Side-chain replacements in a minibinder for the glycine cleavage system H protein

The target was the glycine cleavage system H protein.

Target sequence: MAKENPTDRKYSKDHEWAKDNGDATATVGITDHAQEMLTDIVFVELPAPGRKVKQGEPMAVVESVKSVSDVYAPISGEIIAVNKKLEEQPDLINQDAFGEGWIAKVKVDNPAEFGNLMDAAAYGAVASVEKH

Starting binder sequence: SEEIEELIEEIEEIIERFIEFMRRQIRKAIRALFYEDDEDFDIEDFIKKMRFVAERWLEILEERIEELQ

Computed backbone of the complex, before any changes:
Amino acid sequence: MAKENPTDRKYSKDHEWAKDNGDATATVGITDHAQEMLTDIVFVELPAPGRKVKQGEPMAVVESVKSVSDVYAPISGEIIAVNKKLEEQPDLINQDAFGEGWIAKVKVDNPAEFGNLMDAAAYGAVASVEKH
Amino acid sequence: SEEIEELIEEIEEIIERFIEFMRRQIRKAIRALFYEDDEDFDIEDFIKKMRFVAERWLEILEERIEELQ
Repeated sequence: MAKENPTDRKYSKDHEWAKDNGDATATVGITDHAQEMLTDIVFVELPAPGRKVKQGEPMAVVESVKSVSDVYAPISGEIIAVNKKLEEQPDLINQDAFGEGWIAKVKVDNPAEFGNLMDAAAYGAVASVEKH
Repeated sequence: SEEIEELIEEIEEIIERFIEFMRRQIRKAIRALFYEDDEDFDIEDFIKKMRFVAERWLEILEERIEELQ
């Protein structure tokens, strides 16, 4: 069973989360449900800092022993930091998808886009249906 | 037994995925070095990253092989 989805962030239909940091930036990662479906993660292709992304645009790639998955930007903005630890410890995503497994930080272009994302309850319902 | 055959199949699939992953990464490196003239491509950094990835794949394979014994 996937870990509970924190209520302090918003979720996309593609299993990404965006946490508003309160300073016009957001932290981005994939959900615990997503890492569970991928199984053992072995490689993360991180975006370059300075790159600008649009909501829904592929921004990173996660490779596991089972499959390859794009990570879609949950919010539009500029990549201002990436989790370089994932280059040597990609399984941090398996261990702590909502915490130490964060992937990128984005300087948010349009905070209104958070309204396009789901809260934890809505995302939990969507993730549960997709398993069936 | 059926359990052993399933584990062997899993190991074979992991090996196939590892080979395909490495082929993709090597093709990217060759493209960057020889076709795209990418001045920012760092071959030493690429090799270091591939080493960590290969060690991770080998660790997973070792765990699965130990389950056979």

All structures and effects described here were predicted by computer, and none was verified by measurement.

Round 1 made the replacement Trp57Phe in the binder's second helix, where the tryptophan rested against target Val42 and Val65. The model expected binding to fall. Phenylalanine still reached both valines, and binder Phe52 and Val53 gained contacts with target Pro90 and Val42, respectively. The smaller ring may have covered the valines less fully, a loss the added contacts did not offset.

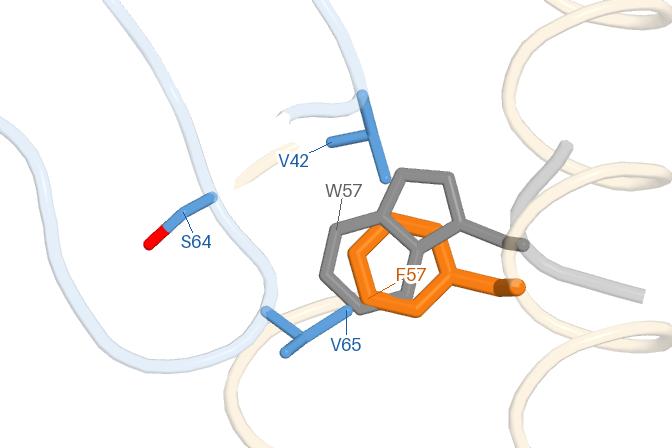
Trp57Phe beside target Val42, Ser64 and Val65, with the old side chain in gray, the new one in orange and target residues in blue. Here and below, any dashes link polar atoms that lie close in one sampled model; the text counts only contacts that most of the models share.

Round 2 tried Arg56Tyr on the parent sequence, meaning the best design so far, which was still the starting one. This second-helix arginine hydrogen-bonded to the backbone of target Ile41 and lay against target Val42 and Asp91. With tyrosine there, binding was predicted to go down. The binder could no longer be placed reliably, perhaps because a rigid, neutral ring could neither reproduce the backbone bond nor complement the acidic surroundings.

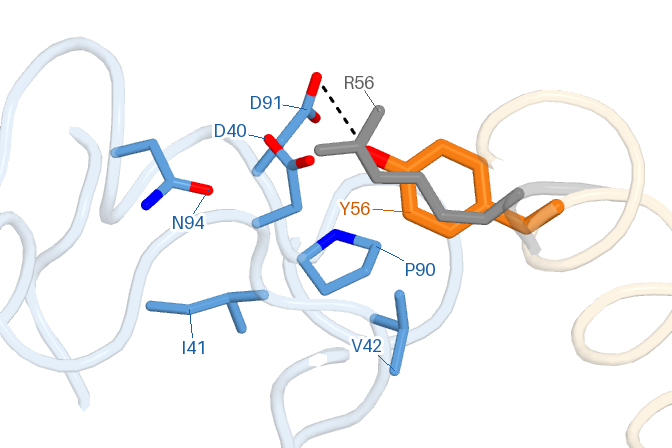
Arg56Tyr among target Asp40, Ile41, Val42 and Asp91.

In round 3, Phe21Asn changed a first-helix residue that leaned on target Phe43 and Glu63. The variant's predicted affinity decreased sharply, and no dependable arrangement of the complex emerged. A small polar amide was probably a poor substitute for a ring that could bury nonpolar surface against the target's own phenylalanine.

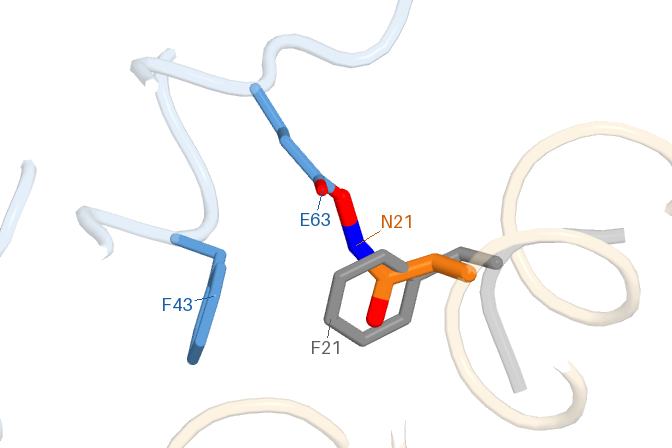
Phe21Asn next to target Phe43 and Glu63.

Round 4 introduced Ile60Arg in the second helix, where isoleucine touched target Asp40 and Val65. Modelled binding was far worse than that of the parent sequence, and the binder's position became uncertain. Although arginine could in principle pair with the aspartate, putting a long, charged side chain against the valine likely cost more than such a pair could return.

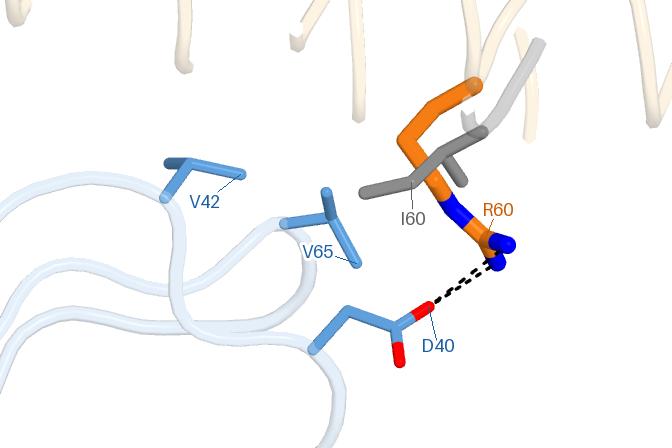
Ile60Arg with target Asp40, Val42 and Val65.

Round 5 tested Phe52His at a second-helix position that lay against target Glu88. The replacement was computed to be roughly neutral for binding and was not kept. Histidine preserved the contact and added a hydrogen bond to that glutamate's backbone. Polar groups must give up water to form such bonds, which may be why this one brought no clear gain.

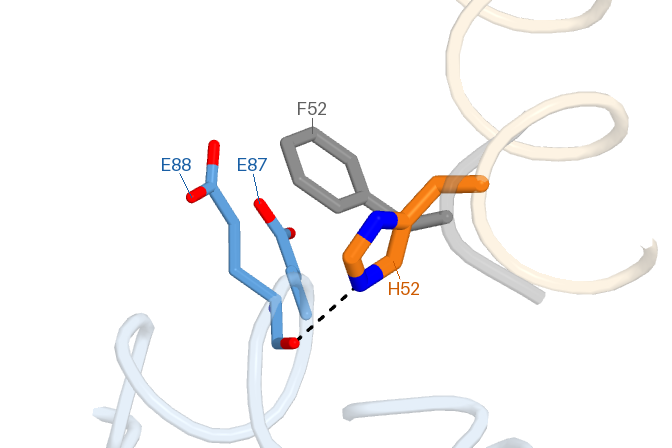
Phe52His near target Glu87 and Glu88.

Round 6 returned to the binder tryptophan over target Val42 and Val65 with Trp57Tyr. Introducing tyrosine kept predicted affinity about level, and the parent sequence stayed as it was. The ring met both valines, although binder Arg17 lost its salt bridge to target Glu63 and its bonds to the backbone of target Ser64 and Ser67. Tyrosine, like tryptophan, combines an aromatic ring with a polar group and may therefore be a closer substitute than phenylalanine, but the contacts did not explain the difference.

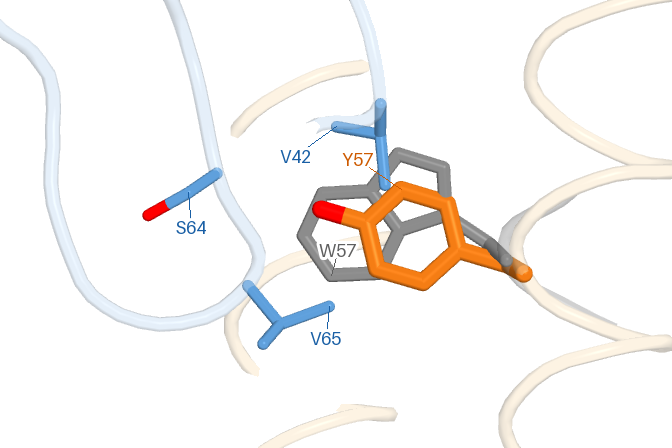
Trp57Tyr with target Val42, Ser64 and Val65.

Round 7 made Val53Leu in the second helix, where valine sat against target Phe43. For this replacement, the model expected weaker binding. It found no trustworthy placement for the binder. Both side chains are hydrophobic, so the likely trouble was shape, with the longer leucine crowding the target surface.

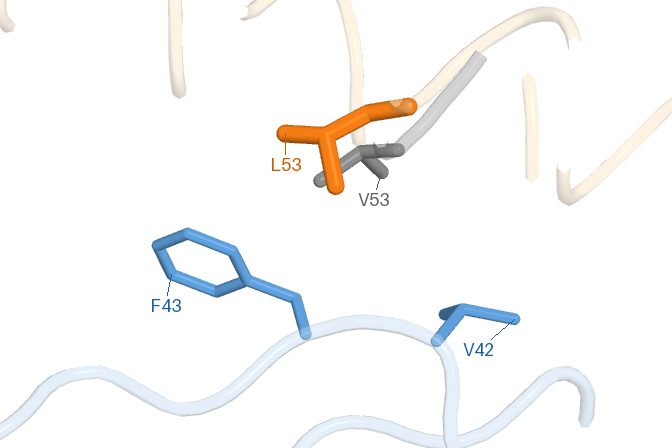
Val53Leu beside target Val42 and Phe43.

In round 8, Trp57Gln put an amide in place of the binder ring that covered target Val42 and Val65. Binding was predicted to go down steeply, and the geometry of the complex was left in doubt. Together with the phenylalanine and tyrosine results, this suggested that the valines needed a broad aromatic face and that a polar group alone was not enough.

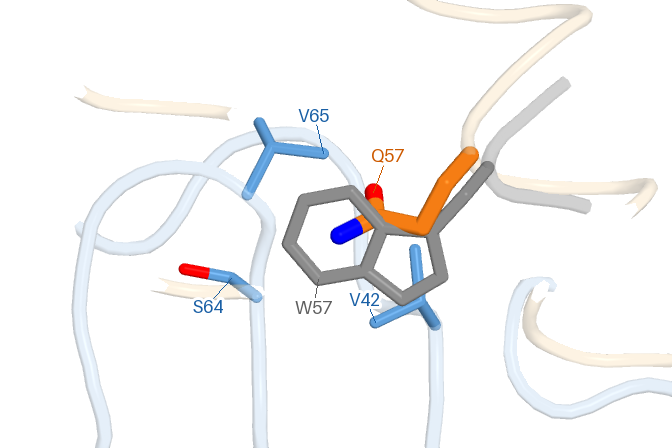
Trp57Gln near target Val42, Ser64 and Val65.

Round 9 tried Val53Phe, again changing the binder valine that touched target Phe43. The variant's computed affinity decreased. The new ring met Phe43, but binder Gln25 lost its contact with that residue, binder Arg17 lost its bonds to the backbone of target Ser64 and Ser67, and binder Glu63 came close to the similarly charged target Asp40. These scattered changes suggested that the extra bulk had shifted how the binder sat.

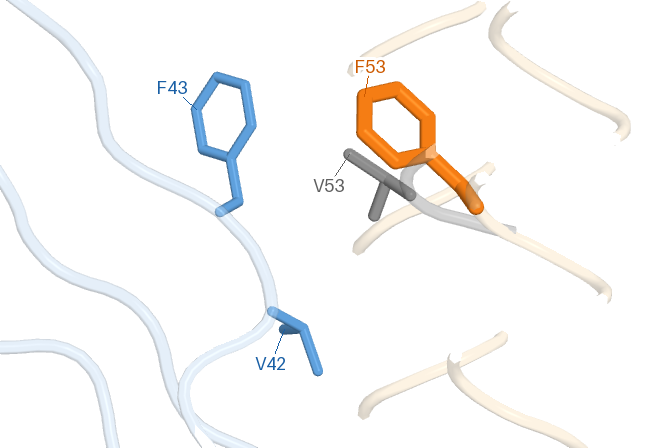
Val53Phe with target Val42 and Phe43.

Round 10 introduced Arg23Thr at a first-helix position with no consistent target contact. Predicted binding was better than that of the parent sequence, and the replacement was carried forward. Threonine made no lasting contact either, so the interface offered no direct explanation. An indirect effect on the binder's charge or helix packing was possible.

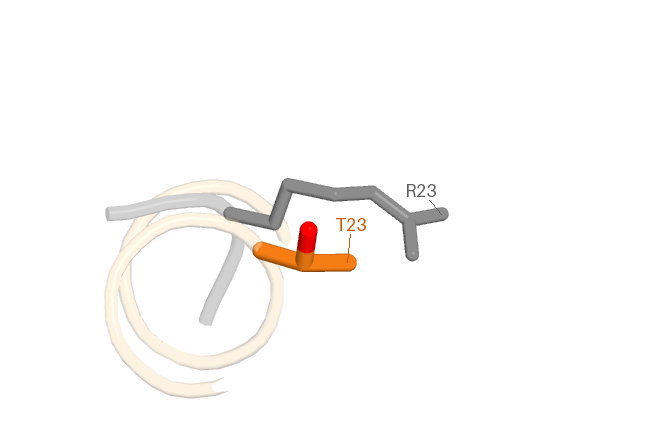
Arg23Thr, with no target residue close enough to be drawn.

Round 11 applied Arg64Phe to the parent sequence, which now carried Thr23. The arginine, in the second helix, formed a salt bridge with target Asp40. In the model, the replacement disfavored binding. Phenylalanine found no steady partner on the target, so a charge pair had apparently been given up for nothing in return.

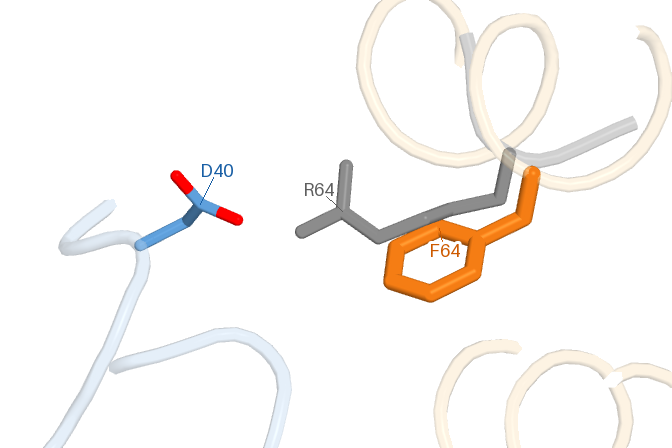
Arg64Phe beside target Asp40.

Round 12 tested Ile14Tyr in the first helix, where isoleucine rested on target Val65. Introducing tyrosine greatly lowered predicted affinity. The ring still touched the valine, but the salt bridge between binder Arg64 and target Asp40 disappeared. The larger side chain may have pushed this end of the interface out of alignment.

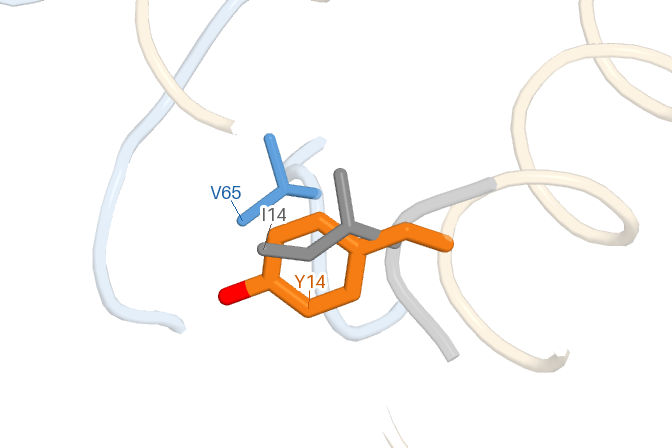
Ile14Tyr next to target Val65.

Round 13 made Arg17Lys in the first helix. The arginine formed a salt bridge with target Glu63, hydrogen-bonded to the backbone of target Ser64 and Ser67, and lay along target Lys66 and Ser67. The model expected binding to fall. Lysine only grazed target Val65 and Lys66. Positive charge alone seemed insufficient, probably because lysine's amine could not reproduce the backbone bonds of arginine's branched tip.

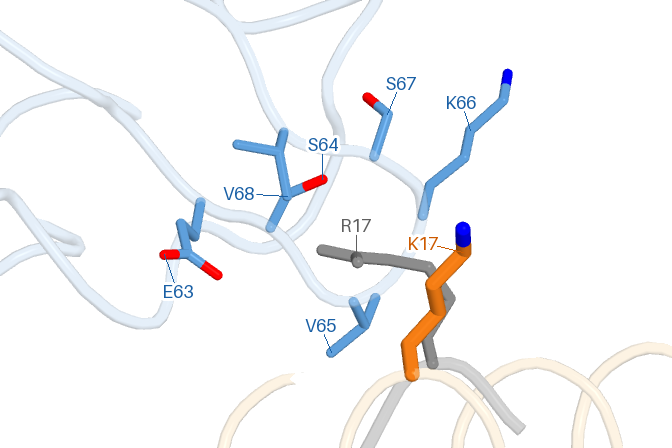
Arg17Lys alongside the target stretch from Glu63 to Val68.

Round 14 tried Arg17Asn, replacing the same binder arginine that engaged target Glu63 and the backbone beyond it. Binding was predicted to stay about flat, and the parent sequence was retained. Asparagine hydrogen-bonded to the backbone of target Val65 and Lys66 and nestled against the valine. That a neutral residue sufficed where lysine had not suggested that bonding to this loop mattered more than charge.

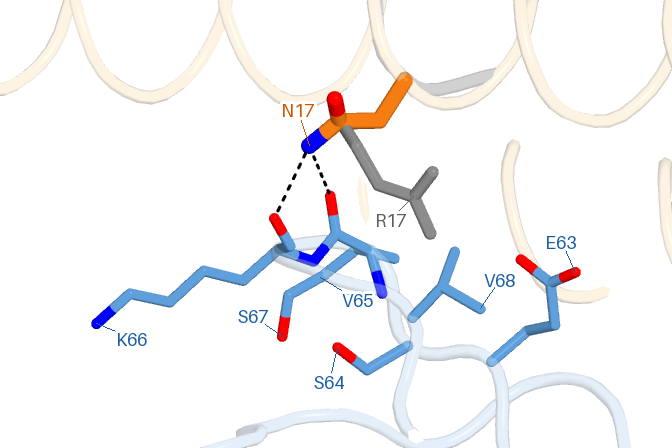
Arg17Asn alongside target residues Glu63 through Val68.

In round 15, Ile60Val shortened the binder side chain that touched target Asp40 and Val65. The variant's predicted affinity was roughly maintained, and it was not adopted. Valine kept both contacts. Binder Arg17 and Arg56 gained bonds to the backbone of target Val65 and Ile41, respectively, while binder Glu63 approached the negative charge of target Asp40. These changes may have cancelled out, with valine preserving the branched, nonpolar character that arginine had lacked here.

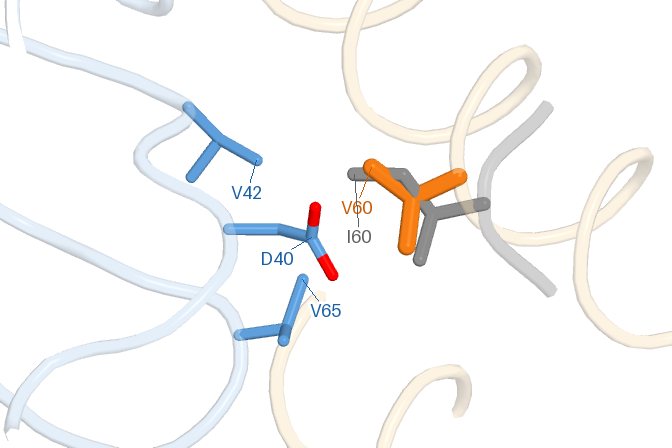
Ile60Val among target Asp40, Val42 and Val65.

Round 16 introduced Val53Ala at the binder position facing target Phe43. Computed binding was better than that of the parent sequence, and the replacement was carried forward with Arg23Thr. Alanine only brushed target Val42 and Phe43, but binder Met50 now settled against Phe43 and binder Arg17 bonded to the backbone of target Val65. Binder Asp45 also came near target Glu87, a potentially repulsive pairing. Since leucine and phenylalanine had both fared worse than valine, the small side chain probably made room for its neighbors to fit the target.

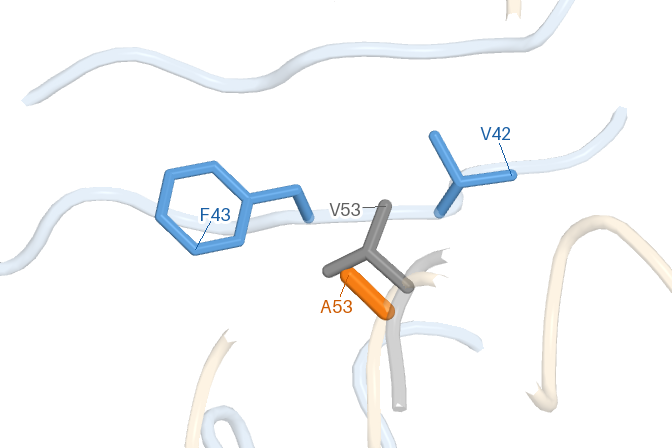
Val53Ala beside target Val42 and Phe43.

Round 17 retested Arg17Asn on the Arg23Thr/Val53Ala parent sequence, in which the arginine bonded to the backbone of target Val65 and Lys66 and lay against the lysine. The replacement was predicted to be about neutral for binding and was not kept. Asparagine retained the bond to Val65, again suggesting that a short polar side chain could serve if it reached the loop's backbone.

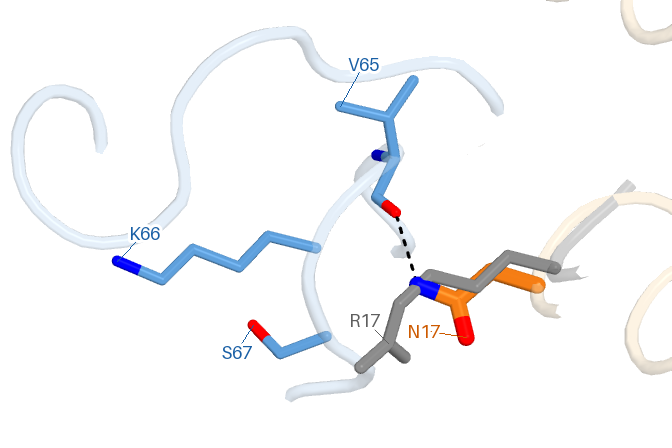
Arg17Asn with target Val65, Lys66 and Ser67.

Round 18 revisited Trp57Phe on the same parent sequence, whose tryptophan still covered target Val42 and Val65. Introducing phenylalanine lowered modelled affinity. Both valine contacts persisted, and binder Arg17 gained a contact with target Val65 and bonds to the backbone of target Ser64 and Ser67. As before, additions elsewhere did not appear to compensate for the smaller ring.

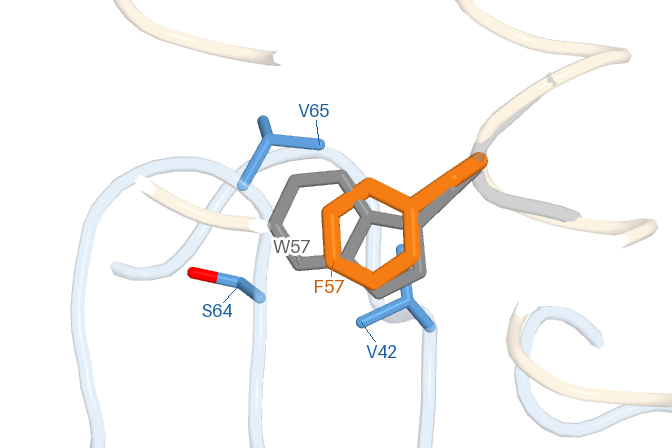
Trp57Phe near target Val42, Ser64 and Val65.

The best design overall was Arg23Thr/Val53Ala. It was predicted to bind far better than the starting design, and its interface was modelled with confidence.

Final binder sequence: SEEIEELIEEIEEIIERFIEFMTRQIRKAIRALFYEDDEDFDIEDFIKKMRFAAERWLEILEERIEELQ

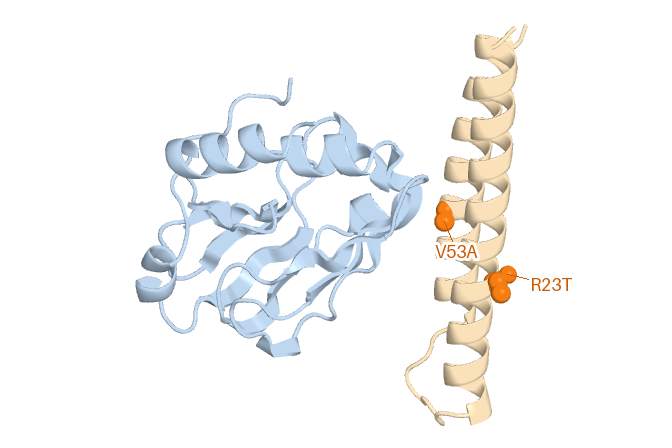
The final complex, with the target in pale blue, the binder in pale orange and the side chains of Arg23Thr/Val53Ala as orange spheres.

Taken together, the predictions favored a binder that covered target Val42, Phe43 and Val65 with closely fitted nonpolar side chains. On the binder, this meant phenylalanine at position 21, tryptophan or tyrosine at 57, isoleucine or valine at 60, and isoleucine rather than tyrosine at 14. Position 53 did best with a small alanine, leaving binder Met50, Phe21 and Gln25 to meet target Phe43. Threonine was preferred to arginine at binder position 23, for reasons the contacts did not reveal.

Around that core, the predictions favored arginines at binder positions 56 and 64. Both paired with target Asp40 in the final design, and Arg56 also engaged target Asp91 and the backbone of target Ile41. Binder position 17 appeared to need a side chain that could hydrogen-bond to the backbone of the target loop, as arginine and asparagine did and lysine did not. Binder Arg24, Lys28 and Lys49 formed salt bridges with target Glu63, Glu45 and Glu87, respectively, although their importance was not tested. The predictions argued against adding bulk at binder positions 14 and 53, replacing the rings at 21 and 57 with amides, using phenylalanine at 57, placing arginine at 60, and exchanging the arginines at 56 and 64 for aromatic residues.